Scientist: A histidine stands out from a helix of our target, the bacterial ethanolamine ammonia-lyase small subunit, beside a patch of nonpolar side chains.

The target sequence is: MLHSAATDRNSYLQRPDLGRRLSDESAQKLREHAQANPGGIDLAVVVADGLSALAVHRHTLPFLARMEEQTQAEGWSLSPVILVEQGRVAVADEIGELLGARMVVILIGERPGLSSPDSLGLYFTYEPRVGLTDAYRNCISNVRLEGLSYGMAAHRLLYLMHEACRRQLSGVNLKDETQVQTLDSDTAVHSNGNFLLSKPV

The starting minibinder, 80 residues long, is: DEDELTDEEIDELIDEAFKEAKKEGLNSLEALAEAVVDIVMKKYPSRSLSYLFKSLARLWELVKKRYREAEEEEEEEEEQ

Predicted starting complex, target first:
């Protein structure tokens, strides 16, 4: 169990910058772990409660089941699930850096619009490091049974993993080819499942 | 503070989840995970979100372990 630099819920809400970094105690804990267990992680798996603890409780395990199945079938090495109290999306980049992981995914609760149920968001970074912006992250959102299914979310995550390793990057320059092509229009494509973060957690 | 599920509590949840998934004819890891979540959310509907969050990583590891043990037992029986 790790904790962000936001000491409580009020700090988390009032100071987003604190939720984007680990507490000093948690960062030291990870450094010590990484020194004892160097290398070997393809994907660090992080979970934070975010804006919807309900979404995390409802959707995390079924999604992890589908991700585990697909990642094991392809031979990817995953970290144990890393929990972060009062964490925001960018905290995953510090975690991934401290672990020396090739990539990181953070599962975080989303609070969508008035008529949509709470859902899980996945934020993916290749070669995570402190200081990366949303331009370097890919997002897979609306993960829930009647939204983006757990199986399709895992499929898209694995596609991103393969392409990120091939291209050695993530974010705006990494396109998710699992979506129907709509780029022949004269407008920016919102139908890609690979959006920039519009509202970071 | 003792604000996490115990291993005994988790094992009981998983036992119940196996029975529920089997009643619906489902035997995948996802089905087991869904059954576990349904039982947990029923037992702890609004009170203990921090408590459940702190238990989530251990719950997942035990769900995976119990699923794989069941899968291995089934494969051994089929090879007989």
């Amino acid at each position: 169990m790790l904790h962000s630099a936001a000491t409580d819920r009020n700090s988390y809400l009032q100071r987003p910058d604190l939720g984007r970094r680990l507490s000093d105690e948690s960062a030291q804990k990870l450094r010590e772990h990484a020194q004892a267990n160097p290398g070997g992680i393809d994907l660090a798996v992080v979970v934070a409660d975010g804006l919807s603890a309900l979404a995390v409780h409802r959707h995390t395990l079924p999604f992890l089941a589908r991700m585990e199945e697909q990642t094991q079938a392809e031979g990817w090495s995953l970290s144990p699930v890393i929990l972060v109290e009062q964490g925001r999306v960018a905290v995953a980049d510090e975690i991934g850096e401290l672990l020396g992981a090739r990539m990181v995914v953070i599962l975080i609760g989303e609070r969508p619009g008035l008529s949509s149920p709470d859902s899980l968001g996945l934020y993916f970074t290749y070669e995570p490091r402190v200081g990366l912006t949303d331009a370097y992250r890919n997002c897979i959102s609306n993960v829930r049974l009647e939204g983006l299914s757990y199986g399709m979310a895992a499929h898209r995550l694995l596609y991103l993993m393969h392409e990120a390793c091939r291209r050695q990057l993530s974010g705006v320059n990494l396109k998710d080819e699992t979506q129907v092509q709509t780029l022949d229009s004269d407008t920016a494509v919102h139908s890609n499942g690979n959006f920039l973060l519009s509202k970071p957690v | 503070d003792e604000d996490e599920l115990t291993d005994e509590e988790i094992d009981e949840l998983i036992d119940e989840a196996f029975k529920e998934a089997k009643k619906e004819g489902l035997n995948s890891l996802e089905a087991l995970a869904e059954a576990v979540v349904d039982i947990v959310m029923k037992k702890y509907p609004s009170r203990s979100l921090s408590y459940l969050f702190k238990s989530l990583a251990r719950l997942w590891e035990l769900v995976k372990k119990r699923y794989r043990e069941a899968e291995e037992e089934e494969e051994e029986e089929e090879e007989q």

How do they meet?

Colleague: The binder's second and third helices lie against the target helix bearing His57 and Leu61, and the third also reaches the strands bearing Val47 and Leu83. All structures and binding effects here are computed, not measured.

Scientist: The first step on the binder is Ala33→Phe + Leu52→Ala. What happens?

Colleague: Ala33, in the second helix, touches target Leu61, and Leu52, in the third, touches target His57. The variant ranks far worse than the start, which remains the working design. The binder sits differently, with Phe33 on target Pro62 and Ala52 still on His57. The ring may not fit where alanine does, though shortening the leucine could also matter.

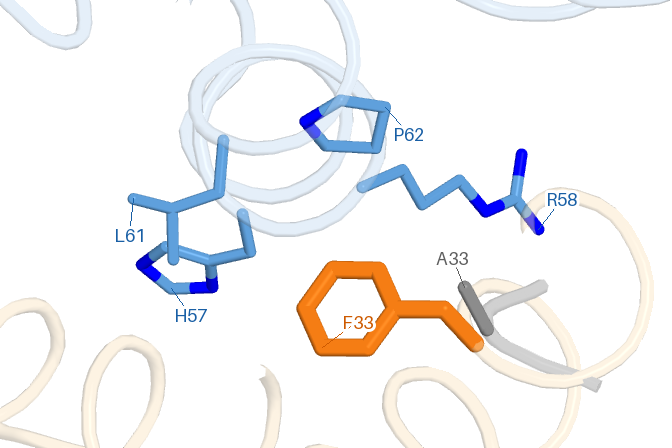
Ala33→Phe near target Leu61 and Pro62, with the old binder laid onto the new pose, the old side chain gray, the new one orange and target residues blue. Dashes in these pictures mark polar contacts in a single prediction; the text counts only contacts that most of the models share.

Scientist: What about Met41→Asp + Glu72→Ala?

Colleague: Met41, in the second helix, grazes target Leu54, His57 and Arg58, while Glu72 has no lasting contact. Predicted affinity is higher, and this becomes the working design. Asp41 hydrogen-bonds to target His57, which also gains contact with binder Val40 but loses a backbone hydrogen bond with binder Leu49. A carboxylate plausibly suits the polar ring better than methionine does, although neither substitution is tested alone.

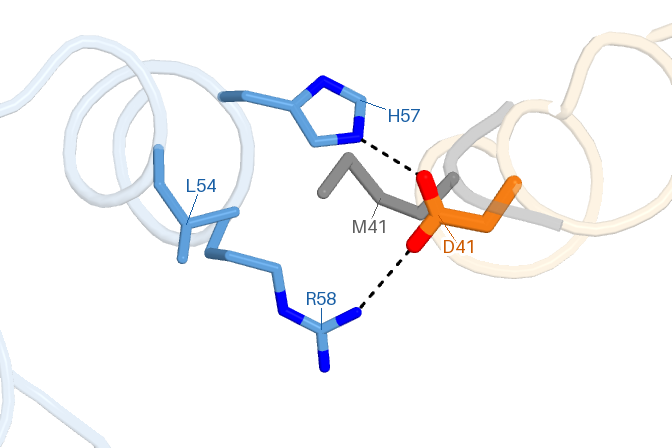
Met41→Asp beside target Leu54, His57 and Arg58.

Scientist: And Leu49→Tyr + Leu56→Gln, in the third helix?

Colleague: Leu49 rests on target Ala53, Leu54 and His57, and Leu56 on target Thr60, Leu61 and Leu83. The result ranks about level with the working design, so neither is kept. Tyr49 has the same partners, while Gln56 touches target Val56 and Leu83. Both positions seem to allow some polarity.

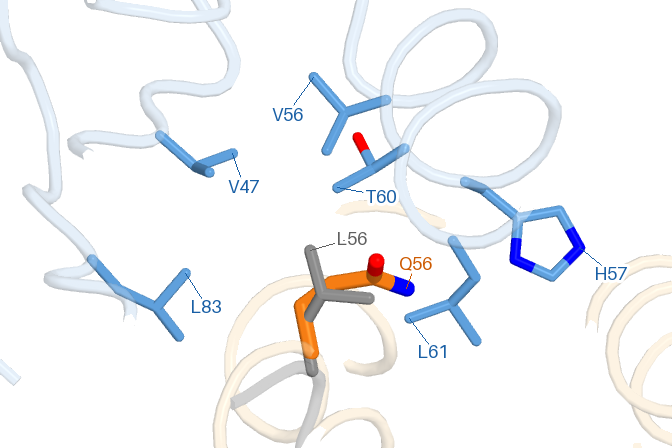
Leu56→Gln among target Val56, Thr60, Leu61 and Leu83.

Scientist: How does Glu4→Gln + Lys54→Arg fare?

Colleague: Glu4 lies in a loop with no regular partner, and Lys54, in the third helix, touches target Met1. This pair scores above the working design and is carried forward. Arg54 retains Met1 and adds a salt bridge to target Glu85, while Gln4 stays unengaged. Arginine's longer reach is a likely explanation, though removing a negative charge at position 4 could contribute.

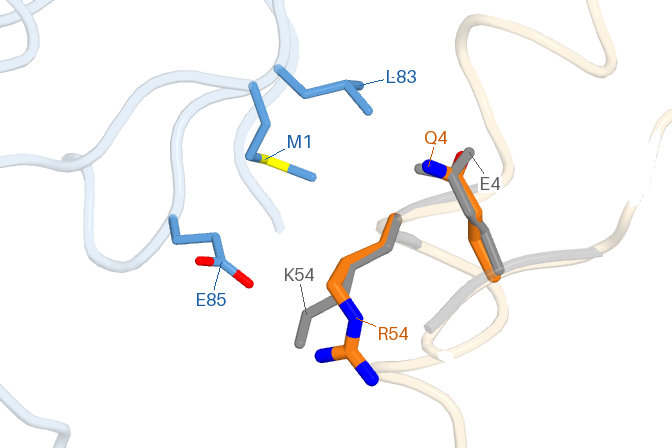
Lys54→Arg + Glu4→Gln, with target Met1, Leu83 and Glu85.

Scientist: What does Ala33→Ser + Glu34→Asp do?

Colleague: These neighbors sit against target Leu61 and Pro62, respectively. Predicted affinity is essentially unchanged, and the working design stands. Ser33 still meets Leu61, whereas Asp34 only brushes target Pro62 and Tyr150. Serine is probably small enough for the space, and close packing at position 34 looks dispensable.

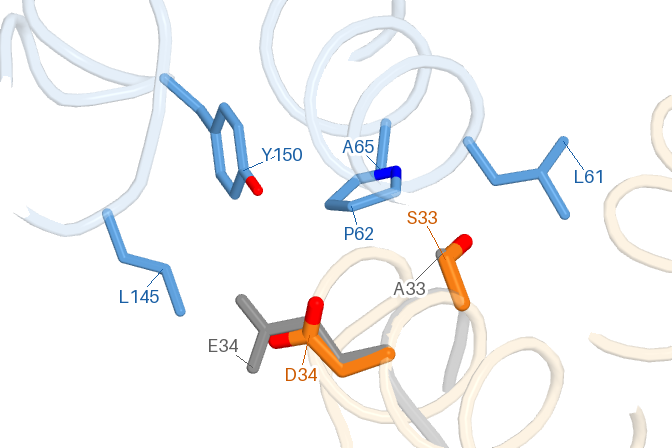
Ala33→Ser + Glu34→Asp near target Leu61, Pro62 and Tyr150.

Scientist: Suppose the step is Glu30→Leu + Leu56→Ile.

Colleague: Glu30, in the second helix, touches target Pro62 and forms a salt bridge with target Arg66. Leu56 spans target Thr60, Leu61 and Leu83. The variant scores about the same as the working design and is set aside. Leu30 keeps both partners without the charge pairing, and Ile56 keeps only Leu83. That salt bridge may add little, as is common where water competes.

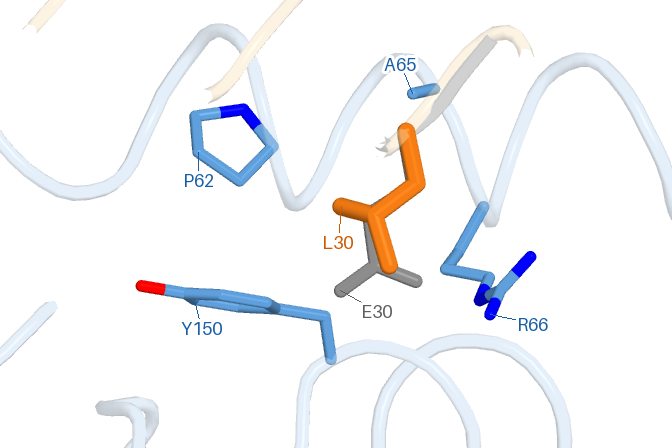
Glu30→Leu beside target Pro62 and Arg66.

Scientist: What about Ala21→Leu + Val63→Ile?

Colleague: Neither Ala21, in the first helix, nor Val63, in the third, consistently reaches the target. The ranking hardly moves, so the working design stays. Ile63 just skims target Leu61, Leu21 finds no partner, and binder Val40 loses target His57. The added bulk seems too peripheral to help.

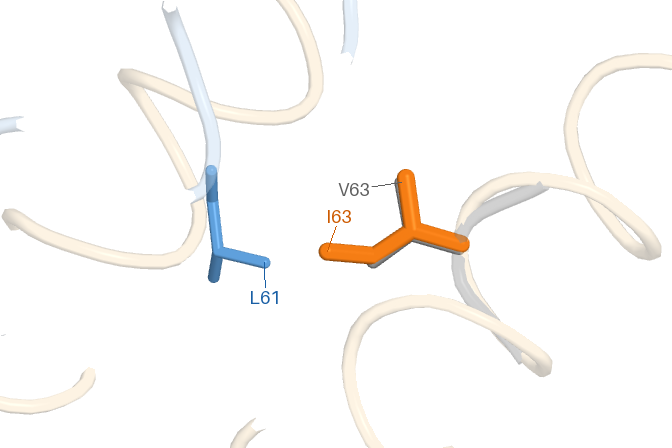
Val63→Ile near target Leu61.

Scientist: And Leu49→Gln + Phe53→His?

Colleague: Leu49 covers target Ala53, Leu54 and His57. Phe53, one turn along, nestles among target Met1, Val47, Ala48, Asp49, Val56, Leu83, Val84 and Glu85. The variant is predicted to bind more weakly than the working design and is dropped. His53 hydrogen-bonds to Asp49 but loses the other partners, Gln49 holds only Leu54, and binder Val40 leaves His57. The new bond probably cannot repay so much lost packing.

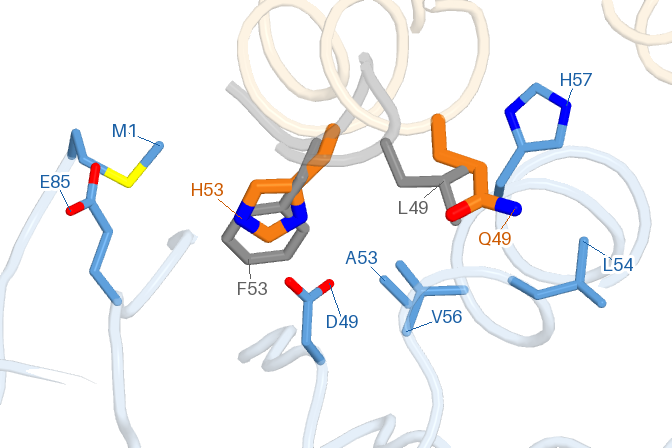
Phe53→His + Leu49→Gln, with target Asp49, Leu54, Val56 and His57.

Scientist: What comes of Leu29→Tyr + Glu34→Asp?

Colleague: Leu29, in the second helix, leans on target Ala65 and Glu68, and Glu34 on target Pro62. This scores far below the working design and is discarded. Tyr29 keeps its partners and adds target Glu69, including a backbone hydrogen bond, while Asp34 scarcely reaches Pro62. Target Leu61 trades binder Leu59 for binder Val36. Since Asp34 is tolerated alongside Ser33, tyrosine is the likelier cause, but the contacts don't explain so large a drop.

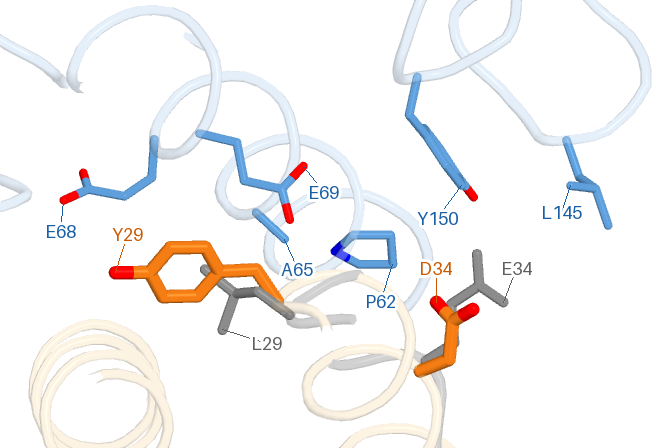
Leu29→Tyr + Glu34→Asp near target Pro62, Ala65, Glu68 and Glu69.

Scientist: How about Glu30→Asp + Ala33→Leu?

Colleague: Glu30 meets target Pro62 and Arg66, and Ala33 meets target Leu61. The pair ranks worse, leaving the working design in place. Asp30 keeps the salt bridge but loses Pro62, and Leu33 adds target Ala65. Target Glu68 gains a salt bridge with binder Lys64 and loses binder Leu29, while binder Phe53 leaves target Met1. Bulk at position 33 may shift the helices, which would fit the phenylalanine and serine results.

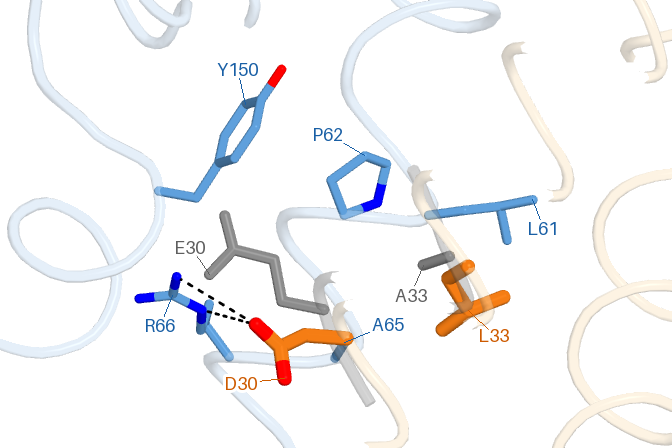
Glu30→Asp + Ala33→Leu, with target Leu61, Pro62, Ala65 and Arg66.

Scientist: What happens with Ala57→Leu + Leu59→Phe?

Colleague: In the binder's third helix, Ala57 faces target Val81 and Leu83, and Leu59 faces target Leu61. Predicted affinity is far lower than the working design's, so both are dropped. Leu57 keeps alanine's partners, but Phe59 only grazes Leu61. Among other shifts, binder Val37 moves from target Leu61 to Arg58, and binder Lys64 replaces binder Arg68 in the salt bridge to target Glu68. Either larger side chain could be crowding the interface.

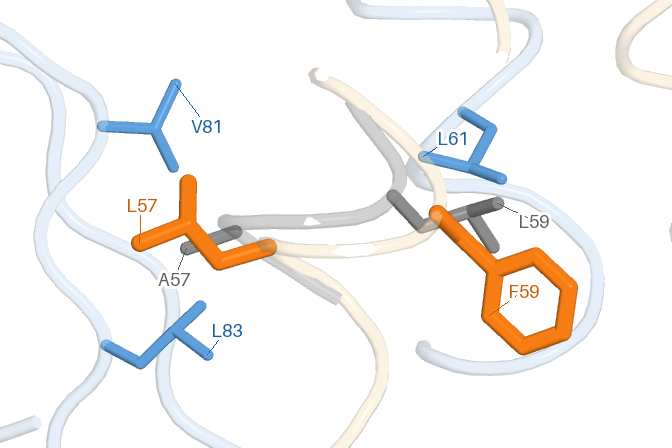
Ala57→Leu + Leu59→Phe beside target Leu61, Val81 and Leu83.

Scientist: And Asp41→Ile + Leu52→Asp?

Colleague: Both existing residues touch target His57, and Asp41 hydrogen-bonds to it. The variant ranks far worse than the working design and goes no further. Ile41 lies against target Arg58 instead, Asp52 hardly reaches His57, and binder Leu49 loses it too. Stripping the histidine of both its hydrogen bond and its nonpolar cover is the likely cost, though the two cannot be separated.

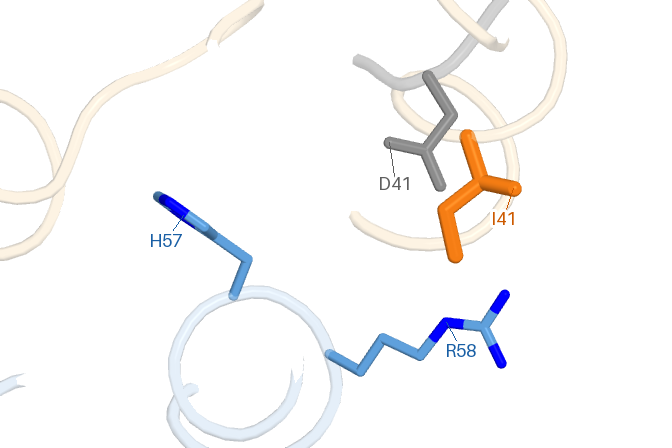
Asp41→Ile beside target His57 and Arg58.

Scientist: Where does Phe53→Tyr + Glu61→Gln land?

Colleague: Phe53 occupies the pocket around target Val47, Val56 and Leu83, while binder Glu61 brushes target Pro80. It scores roughly even with the working design and isn't adopted. Tyr53 preserves most of the packing and hydrogen-bonds to the backbone of target Val47 and Val84, and Gln61 has no stable contact. Binder Arg54 loses its salt bridge and binder Leu52 leaves target His57, so gains and losses may cancel.

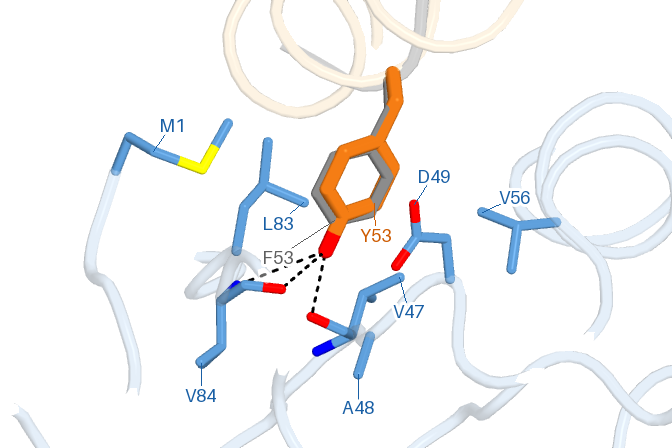
Phe53→Tyr among target Val47, Val56, Leu83 and Val84.

Scientist: What about Glu34→His + Ala57→Trp?

Colleague: Glu34 touches target Pro62, and Ala57 touches target Val81 and Leu83. This variant is predicted to bind far more weakly, so the working design holds. His34 adds target Leu145 and Tyr150, and Trp57 gains no partners. Binder Leu29 and Leu52 lose target Glu68 and His57, respectively. As with leucine, a large residue at binder position 57 may wedge the surfaces apart, though neither case isolates it.

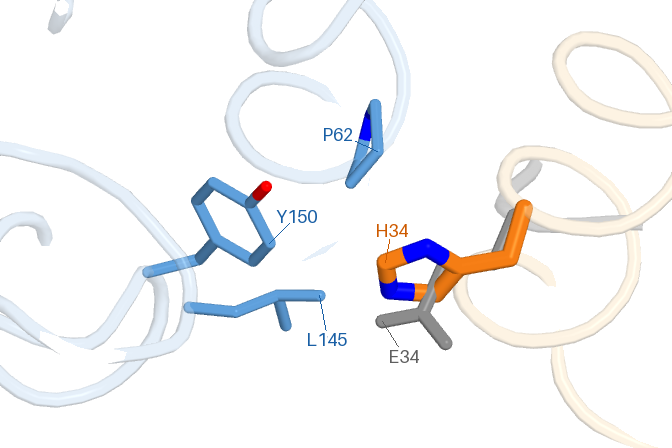
Glu34→His near target Pro62, Leu145 and Tyr150.

Scientist: How does Glu34→Leu + Arg54→Ile compare?

Colleague: Glu34 rests on target Pro62, while Arg54 touches target Met1 and pairs with target Glu85. The result scores below the working design and isn't kept. Leu34 and Ile54 retain Pro62 and Met1, but the salt bridge disappears and binder Leu52 leaves target His57. The Tyr53 variant has the same losses, so perhaps they matter here because no new hydrogen bonds compensate.

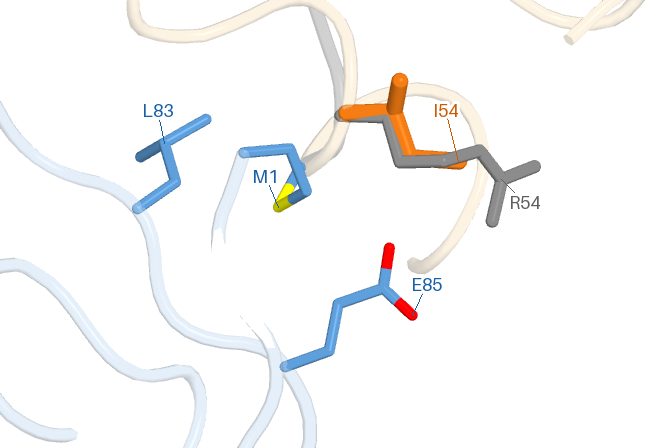
Arg54→Ile, with target Met1, Leu83 and Glu85.

Scientist: And Glu30→Met + Ala57→Pro?

Colleague: Glu30 contacts target Pro62 and Arg66, and Ala57 contacts target Val81 and Leu83. Predicted affinity stays about the same, and the working design is retained. Met30 gives up the salt bridge and adds target Tyr150. Pro57 keeps both partners, although binder Val40, Phe53 and Leu56 shed some packing. Proline can strain a helix, but its compactness may suit this spot.

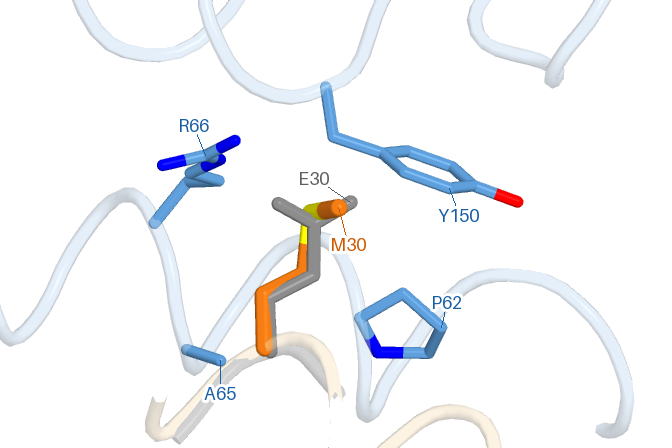
Glu30→Met near target Pro62, Arg66 and Tyr150.

Scientist: Which design is best overall?

Colleague: The one carrying Glu4→Gln + Met41→Asp + Lys54→Arg + Glu72→Ala. It ranks better than the start, and its interface is predicted with confidence.

Its sequence is: DEDQLTDEEIDELIDEAFKEAKKEGLNSLEALAEAVVDIVDKKYPSRSLSYLFRSLARLWELVKKRYREAEAEEEEEEEQ

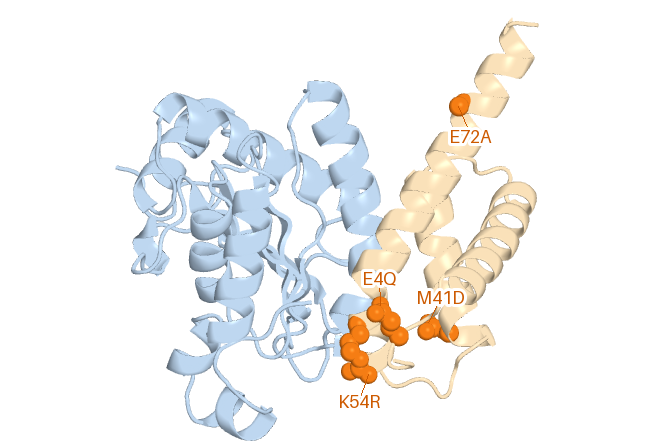
The whole final complex, with the target pale blue, the binder pale orange and side chains that differ from the start as orange spheres.

Scientist: So what does this target want from a binder?

Colleague: The predictions favor a nonpolar core with matched polar partners at its edge. That means phenylalanine or tyrosine at binder position 53 against the target's strands, aspartate at 41 and leucine at 52 around target His57, and arginine at 54 near target Glu85. Binder Val37, Leu59 and Trp60 cover target Leu61, though Val37 and Trp60 are never varied. Binder positions 30 and 56 accept several kinds of side chain.

The predictions also favor compact residues at binder positions 33 and 57. They disfavor bulk there, tyrosine at 29, and trading broad packing for an isolated hydrogen bond. Because the substitutions come in pairs, each of these preferences remains an inference.